The nanobody covers a surface of protein ApaG from Methylorubrum populi that is built mostly of strands, with hydrophobic side chains lying among charged ones. All structures and binding outcomes here are computational predictions, not measurements.

Target: MYKAETRGITVTVEPRFVEEESSPGESRYFFAYTVEIVNNGSEQVQLRSRHWRIIDGRGACQEVRGAGVVGKQPVLEPGESFSYTSGCPLTTPDGLMAGSYTMSTVGGESFEAEIPAFSLDSPHLRRVVH

Starting nanobody: QWQLVESGGGLVQAGGSLRLSCTASGRTFSILFMGWYRQTAGNEREWVAYILSDGSTRYADSVKGRFTISRDNAKNTVYLQMNSLKPEDTAVYYCAALGYRPGSRRSYSLYFSWGQGTPVTVSS

Co-folded model of the target and the binder:
């Protein structure tokens, strides 16, 4: 479990390998990750957009930007949380992700909430080449 | 401006040791990830070891128990201590880092950068 905090916004990530959506023989490895976002601050925030970097086992880096998460821009009062699960396909048996959420306050200020860097691990790390 | 500079490579006999270092210089970033990849001639680059912002470390199975990654946050430097080196460890070793730029009042960008590479040759 991976955690980061920015201005009272706590982002927790739990990744897992999804064997049933993967095909190692075709270099397809699928990972799910569950994110929990908790507003431990004193002011309302709204998640506006996400920015991800995805780095595969070869060091190739993919960038993803988009509005909201899972089709939503959740508004979090102090003490509220929002959770979602999404997926990450890789062509290598492992990699890593990191990112940020753009958050806005009632007063119109924007800031970036850190998404902690986390590893994507599969049981197929040591593919035998003969 | 963000730059990674590796040092510490060279020629060493099998069974020997080397210590690689990589320093991130330039604009102040929060470092989310620093690590090492390696590439042999004619092959794809592969990860070796990395350290995440929470201090957790990961190692490729081929180097586990022989290599140790560590970080000096005050210097924005990562080290790779390579012990019990084998001829198959011969490669160009690349530092990589992913940084997050805090303090801007606009959208922040994640920056992923590579060092220039430092050759390591392990002779039998």
């Amino acid at each position: 479990m991976y955690k980061a905090e920015t201005r009272g916004i706590t982002v927790t990530v739990e990744p897992r390998f999804v064997e049933e959506e993967s095909s190692p023989g075709e270099s397809r490895y699928f990972f799910a990750y569950t994110v929990e976002i908790v507003n431990n601050g004193s002011e309302q925030v709204q998640l506006r957009s996400r920015h991800w970097r995805i780095i595969d086992g070869r060091g190739a880096c993919q960038e993803v930007r988009g509005a909201g998460v899972v089709g939503k821009q959740p508004v979090l009062e102090p003490g509220e949380s929002f959770s979602y699960t999404s997926g990450c396909p890789l062509t290598t048996p492992d990699g890593l992700m990191a990112g940020s959420y753009t958050m806005s306050t009632v007063g119109g200020e924007s800031f970036e909430a850190e998404i902690p860097a986390f590893s994507l691990d599969s049981p197929h790390l040591r593919r035998v080449v003969h | 401006q963000w730059q990674l500079v590796e040092s510490g490579g060279g020629l060493v006999q099998a069974g020997g040791s080397l210590r690689l270092s990589c320093t991130a210089s330039g604009r102040t970033f929060s470092i989310l990830f620093m690590g090492w990849y390696r590439q042999t001639a004619g092959n794809e680059r592969e990860w070796v070891a990395y350290i995440l912002s929470d201090g957790s470390t990961r190692y490729a199975d081929s180097v586990k128990g022989r290599f140790t990654i560590s970080r000096d946050n005050a210097k924005n430097t990562v080290y790779l201590q390579m012990n019990s080196l084998k001829p198959e460890d011969t490669a160009v070793y690349y530092c990589a880092a992913l940084g997050y730029r805090p303090g801007s009042r606009r959208s922040y960008s994640l920056y992923f950068s590579w060092g220039q590479g430092t050759p390591v040759t392990v002779s039998s």

Numbering runs sequentially along each chain, without an antibody scheme. The binder starts out using all three CDR loops, along with framework residues Tyr37, Glu44, Trp47 and Trp114, which gather around target Gly57, Arg58 and Gly59. Each mutant is compared with the parent sequence, meaning the best design so far.

Problem: What happens with asparagine in place of Tyr50 and glutamate in place of Ser56, both in CDR2?

Solution: Predicted affinity falls sharply, and the parent sequence stays. Tyr50 rests against target Leu96 and Ser119, while Ser56 only grazes target Tyr2. The mutant cannot be placed reliably, so losing the aromatic ring is only a plausible cause.

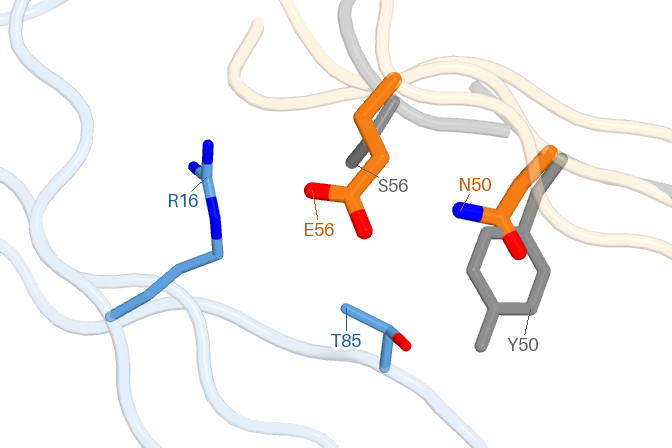
Asn50 and Glu56 (orange) and the overlaid parent's side chains (gray) are shown with target Arg16 and Thr85 (blue). Here and below, any dashes link polar atoms that lie close in one sampled model; the discussion ignores those that don't recur across predictions.

Problem: What about glutamate in place of CDR2 Leu52, with asparagine in place of CDR3 Phe112?

Solution: The pair is predicted to be very damaging and is dropped. In the parent, Leu52 meets target Ala117 and Phe118, and Phe112 covers target Ile55 and Cys61. Polar replacements probably suit these hydrophobic patches poorly, though the mutant's placement is uncertain.

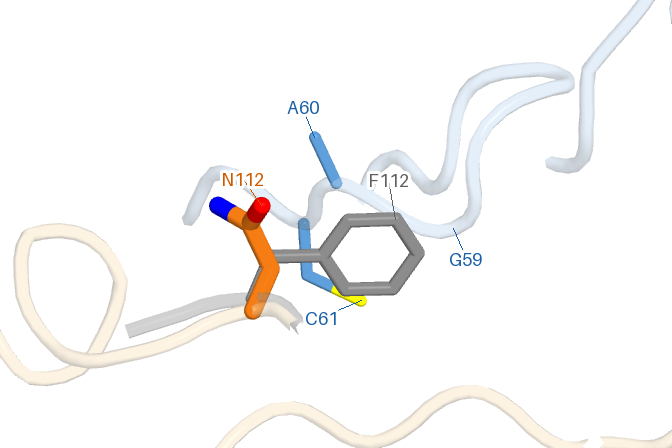
Asparagine in place of Phe112, parent overlaid, appears with target Gly59, Ala60 and Cys61.

Problem: How does phenylalanine in place of Tyr108 fare with threonine in place of Ser109, both in CDR3?

Solution: Predicted binding is essentially unchanged, and neither is kept. The ring extends its contacts from target Glu112 to Ser100, Ala113 and Glu114, while residue 109 still skims target His51 and Arg65. Binder Leu32 and Leu110 lose some packing, possibly offsetting the gain.

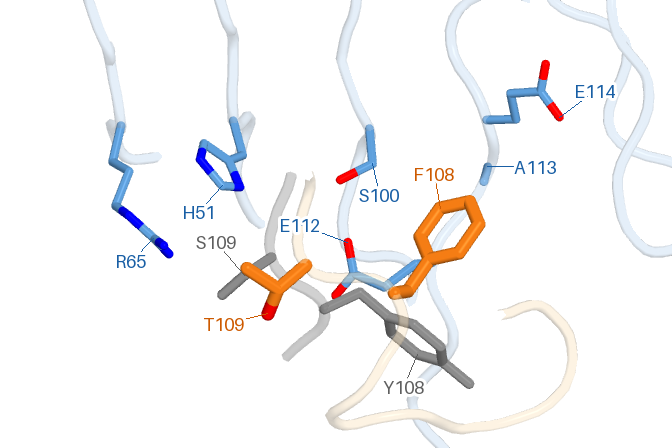
The new Phe108 and Thr109 appear with target His51, Arg65, Ser100 and Glu112 through Glu114.

Problem: And if phenylalanine in place of Tyr108 comes with arginine in place of neighboring Ser107?

Solution: Predicted affinity rises, and this becomes the parent sequence. Phe108 adds target Ser100 to its Glu112 contact. Arg107, like the serine, only brushes Glu112, but may attract that acid from a distance. Neither substitution is tested alone.

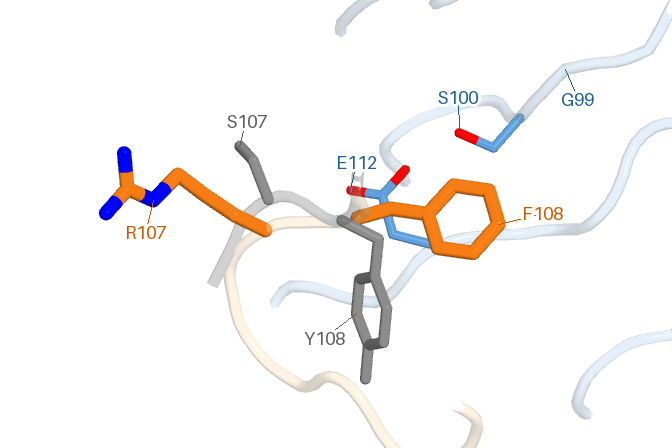
The new Arg107 and Phe108 appear with target Gly99, Ser100 and Glu112.

Problem: What follows from asparagine in place of CDR2 Arg58 and tyrosine in place of CDR3 Leu98?

Solution: The mutant is about level by the score and is not adopted. Binder Arg58's hydrogen bonds to target Tyr2 and Ser119 and salt bridge with Asp121 give way to a bond to the Glu63 backbone. Residue 98 leaves target Arg53 for Phe30, Ser86, Gly87 and Pro89. Because the nanobody sits differently, the tie says little about the original site.

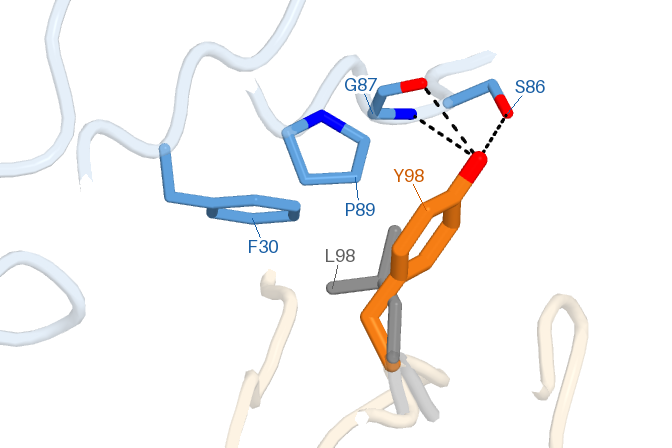
Tyrosine in place of Leu98, parent overlaid, appears with target Phe30, Ser86, Gly87 and Pro89.

Problem: What does phenylalanine in place of CDR2 Tyr50 do?

Solution: Predicted binding is reduced, so tyrosine stays. The ring keeps target Leu96 but loses Ser119, and binder Leu52 slips off target Ala117. New framework contacts do not compensate, suggesting that the hydroxyl helps seat CDR2.

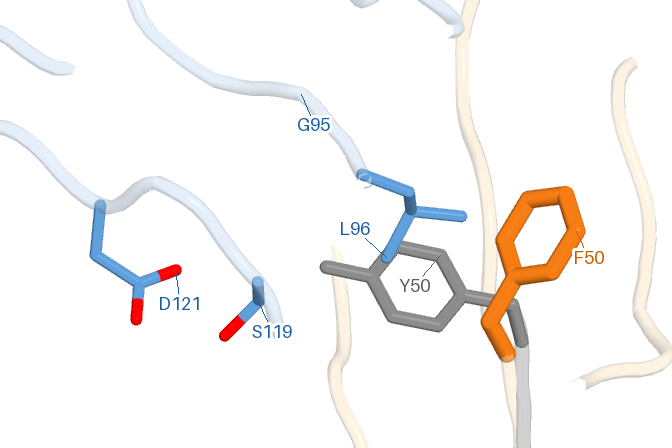
Phenylalanine in place of Tyr50 appears with target Gly95, Leu96, Ser119 and Asp121.

Problem: What if CDR3 has phenylalanine in place of Tyr100 and threonine in place of Ser109?

Solution: Predicted affinity decreases, and both are discarded. Phe100 still lies against target Glu114 but cannot make tyrosine's hydrogen bond to it. Residue 109, previously without a lasting partner, grazes target His51, Arg53 and Arg65. Either substitution could be responsible.

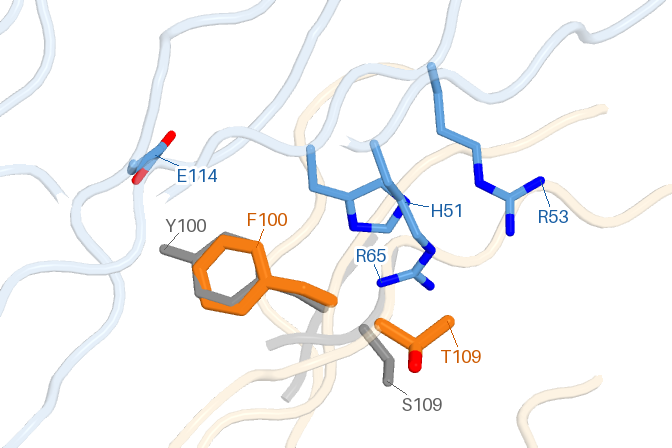
The new Phe100 and Thr109 appear with target His51, Arg53, Arg65 and Glu114.

Problem: How about serine in place of Arg105 and valine in place of Phe112, also in CDR3?

Solution: This mutant is far inferior by the score, and the parent stands. Residue 105 has no stable target contact in either form. Valine still reaches target Ile55 and Cys61, but probably fills the space less well than a ring. Binder Trp47 also loses its packing against target Gly57.

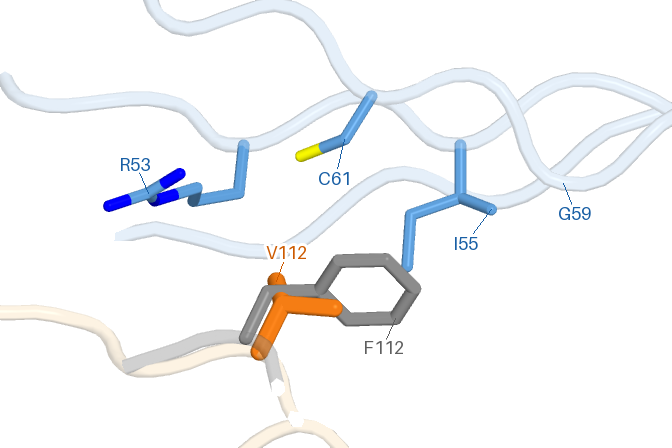
Valine in place of Phe112 appears with target Arg53, Ile55, Gly59 and Cys61.

Problem: What comes of glycine in place of Arg106 and tyrosine in place of Phe108 in CDR3?

Solution: The pair is predicted to be tolerated, without gain, and is not kept. Residue 108 leaves target Ser100 and Glu112, while Gly106 makes a backbone hydrogen bond to Glu112, which arginine only brushed. Gains and losses here and elsewhere may cancel.

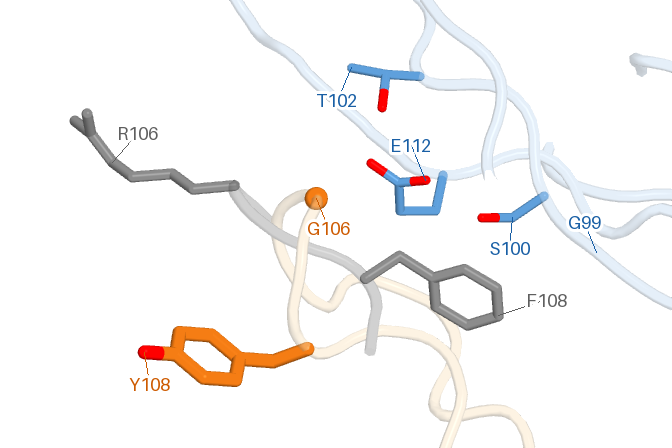
The new Gly106 and Tyr108 appear with target Gly99, Ser100, Thr102 and Glu112.

Problem: What happens with lysine in place of CDR2 Arg58 and leucine in place of CDR3 Arg106?

Solution: Predicted binding is improved, and both enter the parent sequence. Lys58 keeps the salt bridge with target Asp121 but lacks arginine's hydrogen bonds to Tyr2 and Ser119. Leu106 gives up a faint contact with target Glu112. These contacts do not explain the gain.

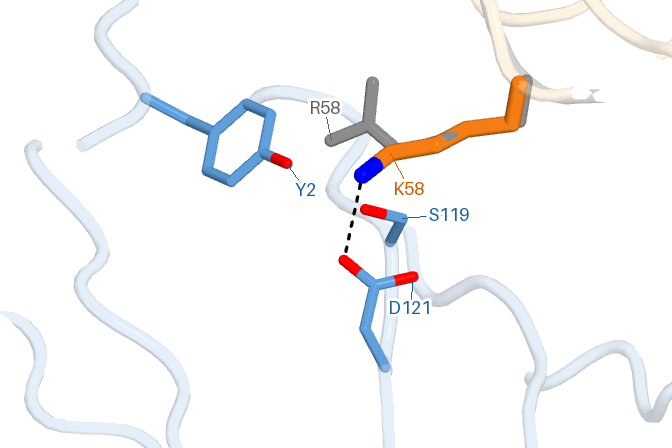
Lysine in place of binder Arg58 appears with target Tyr2, Ser119 and Asp121.

Problem: How does CDR3 take alanine in place of Gly99 with valine in place of Phe112?

Solution: Predicted affinity falls steeply, so neither is retained. Binder residue 99 makes no consistent contact before or after. Val112 keeps target Cys61 but trades Ile55 for Arg53, and binder Tyr100 and Phe108 lose contacts. Repeated large losses implicate removal of Phe112, although it never changes alone.

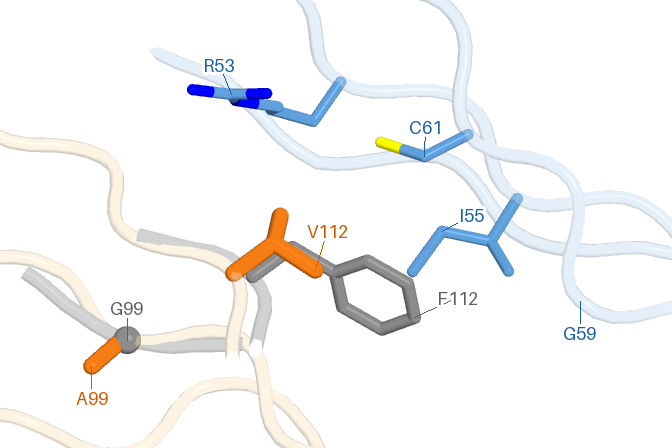
The new Ala99 and Val112 appear with target Arg53, Ile55, Gly59 and Cys61.

Problem: What is the effect of arginine in place of CDR1 Ser30?

Solution: It is predicted to be advantageous and is carried forward. Serine has no regular partner, whereas the longer, positively charged arginine forms a salt bridge with target Glu114, the likely source of the gain.

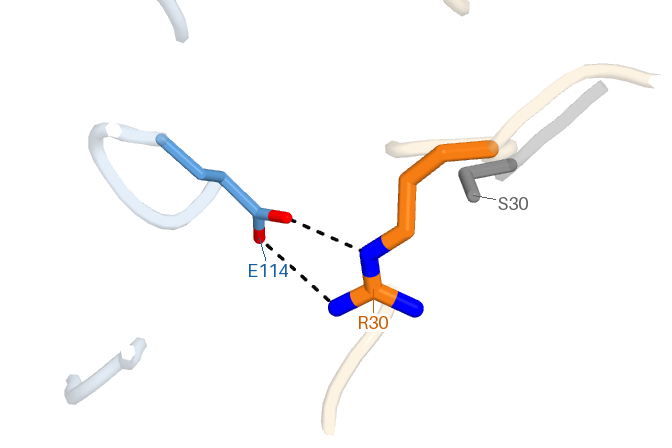
Arginine in place of Ser30 appears with target Glu114.

Problem: What about threonine in place of Leu106 and tyrosine in place of Phe108 in CDR3?

Solution: Predicted binding is about unchanged, and the parent remains. Residue 106 skims target Glu112 either way. Tyr108 abandons target Ser100 and Glu112 and only grazes Arg65, suggesting that Phe108's packing is replaceable, perhaps by binder Tyr100's new hydrogen bonds to the target backbone.

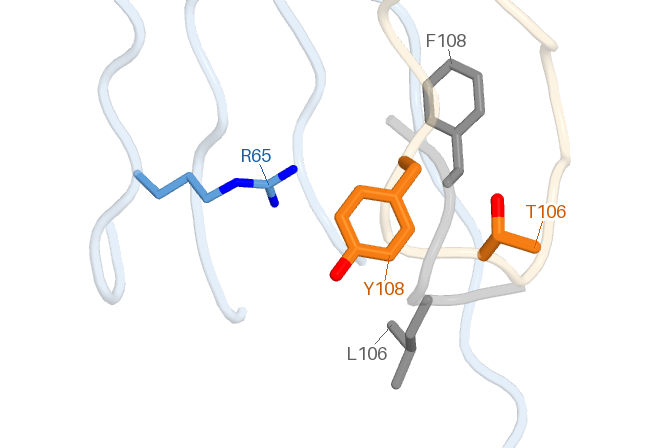
The new Thr106 and Tyr108, parent overlaid, appear with target Arg65.

Problem: How does isoleucine in place of CDR3 Tyr100 fare?

Solution: Predicted affinity holds roughly steady, and tyrosine is retained. Isoleucine lies against target Glu114 without the hydrogen bond, while binder Leu106 gains contacts with target Glu109, Phe111 and Glu112. That bond therefore seems dispensable, at least in this parent.

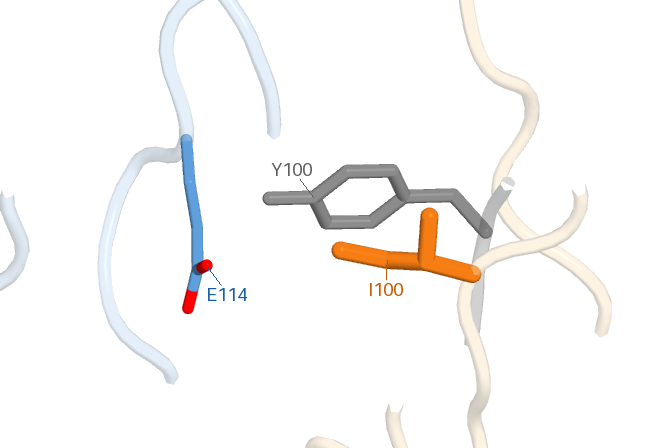
Isoleucine in place of Tyr100 appears with target Glu114.

Problem: What does tyrosine in place of CDR2 Ser53 do?

Solution: It is about equal by the score and is not adopted. Serine lightly touches target Ala117, and the larger ring finds no lasting partner, so it probably adds little, although contacts shift elsewhere.

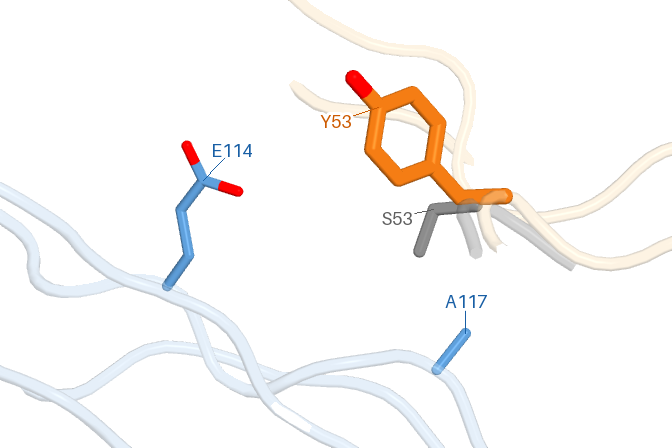
Tyrosine in place of Ser53 appears with target Glu114 and Ala117.

The best design carries the substitutions Arg30, Lys58, Leu106, Arg107 and Phe108. Its predicted binding is greatly improved over the start, and its interface is modelled with confidence.

Final nanobody: QWQLVESGGGLVQAGGSLRLSCTASGRTFRILFMGWYRQTAGNEREWVAYILSDGSTKYADSVKGRFTISRDNAKNTVYLQMNSLKPEDTAVYYCAALGYRPGSRLRFSLYFSWGQGTPVTVSS

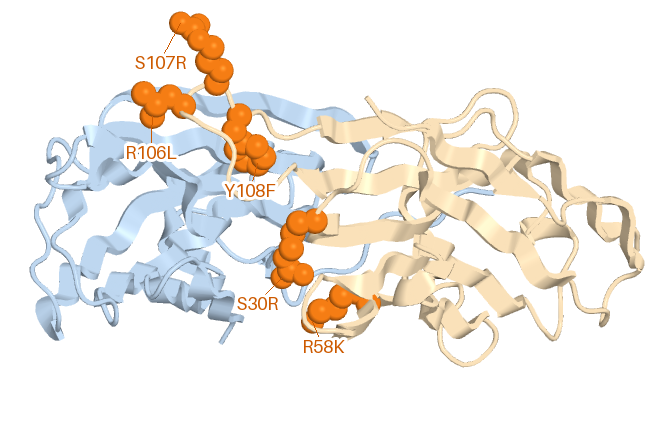
The final complex shows the target in pale blue and the binder in pale orange, with substituted side chains as orange spheres.

The predictions favor a binder that covers this target's hydrophobic patches: phenylalanine at 112 over target Ile55 and Cys61, tyrosine with its hydroxyl at 50 on target Leu96, and probably leucine at 52 on target Ala117 and Phe118. Binder Phe33, Leu110 and the framework residues around target Gly57 to Gly59 also remain in the interface, though their importance is untested.

They also favor positive charge near the target's acids: arginine at 30 for Glu114 and, on evidence from paired substitutions only, lysine at 58 for Asp121 and arginine at 107 near Glu112. Binder positions 53, 106 and 108 appear more permissive, and 100 accepts isoleucine. The changes to avoid, by these predictions, are smaller or polar side chains at 112, loss of tyrosine at 50, and possibly an acid at 52.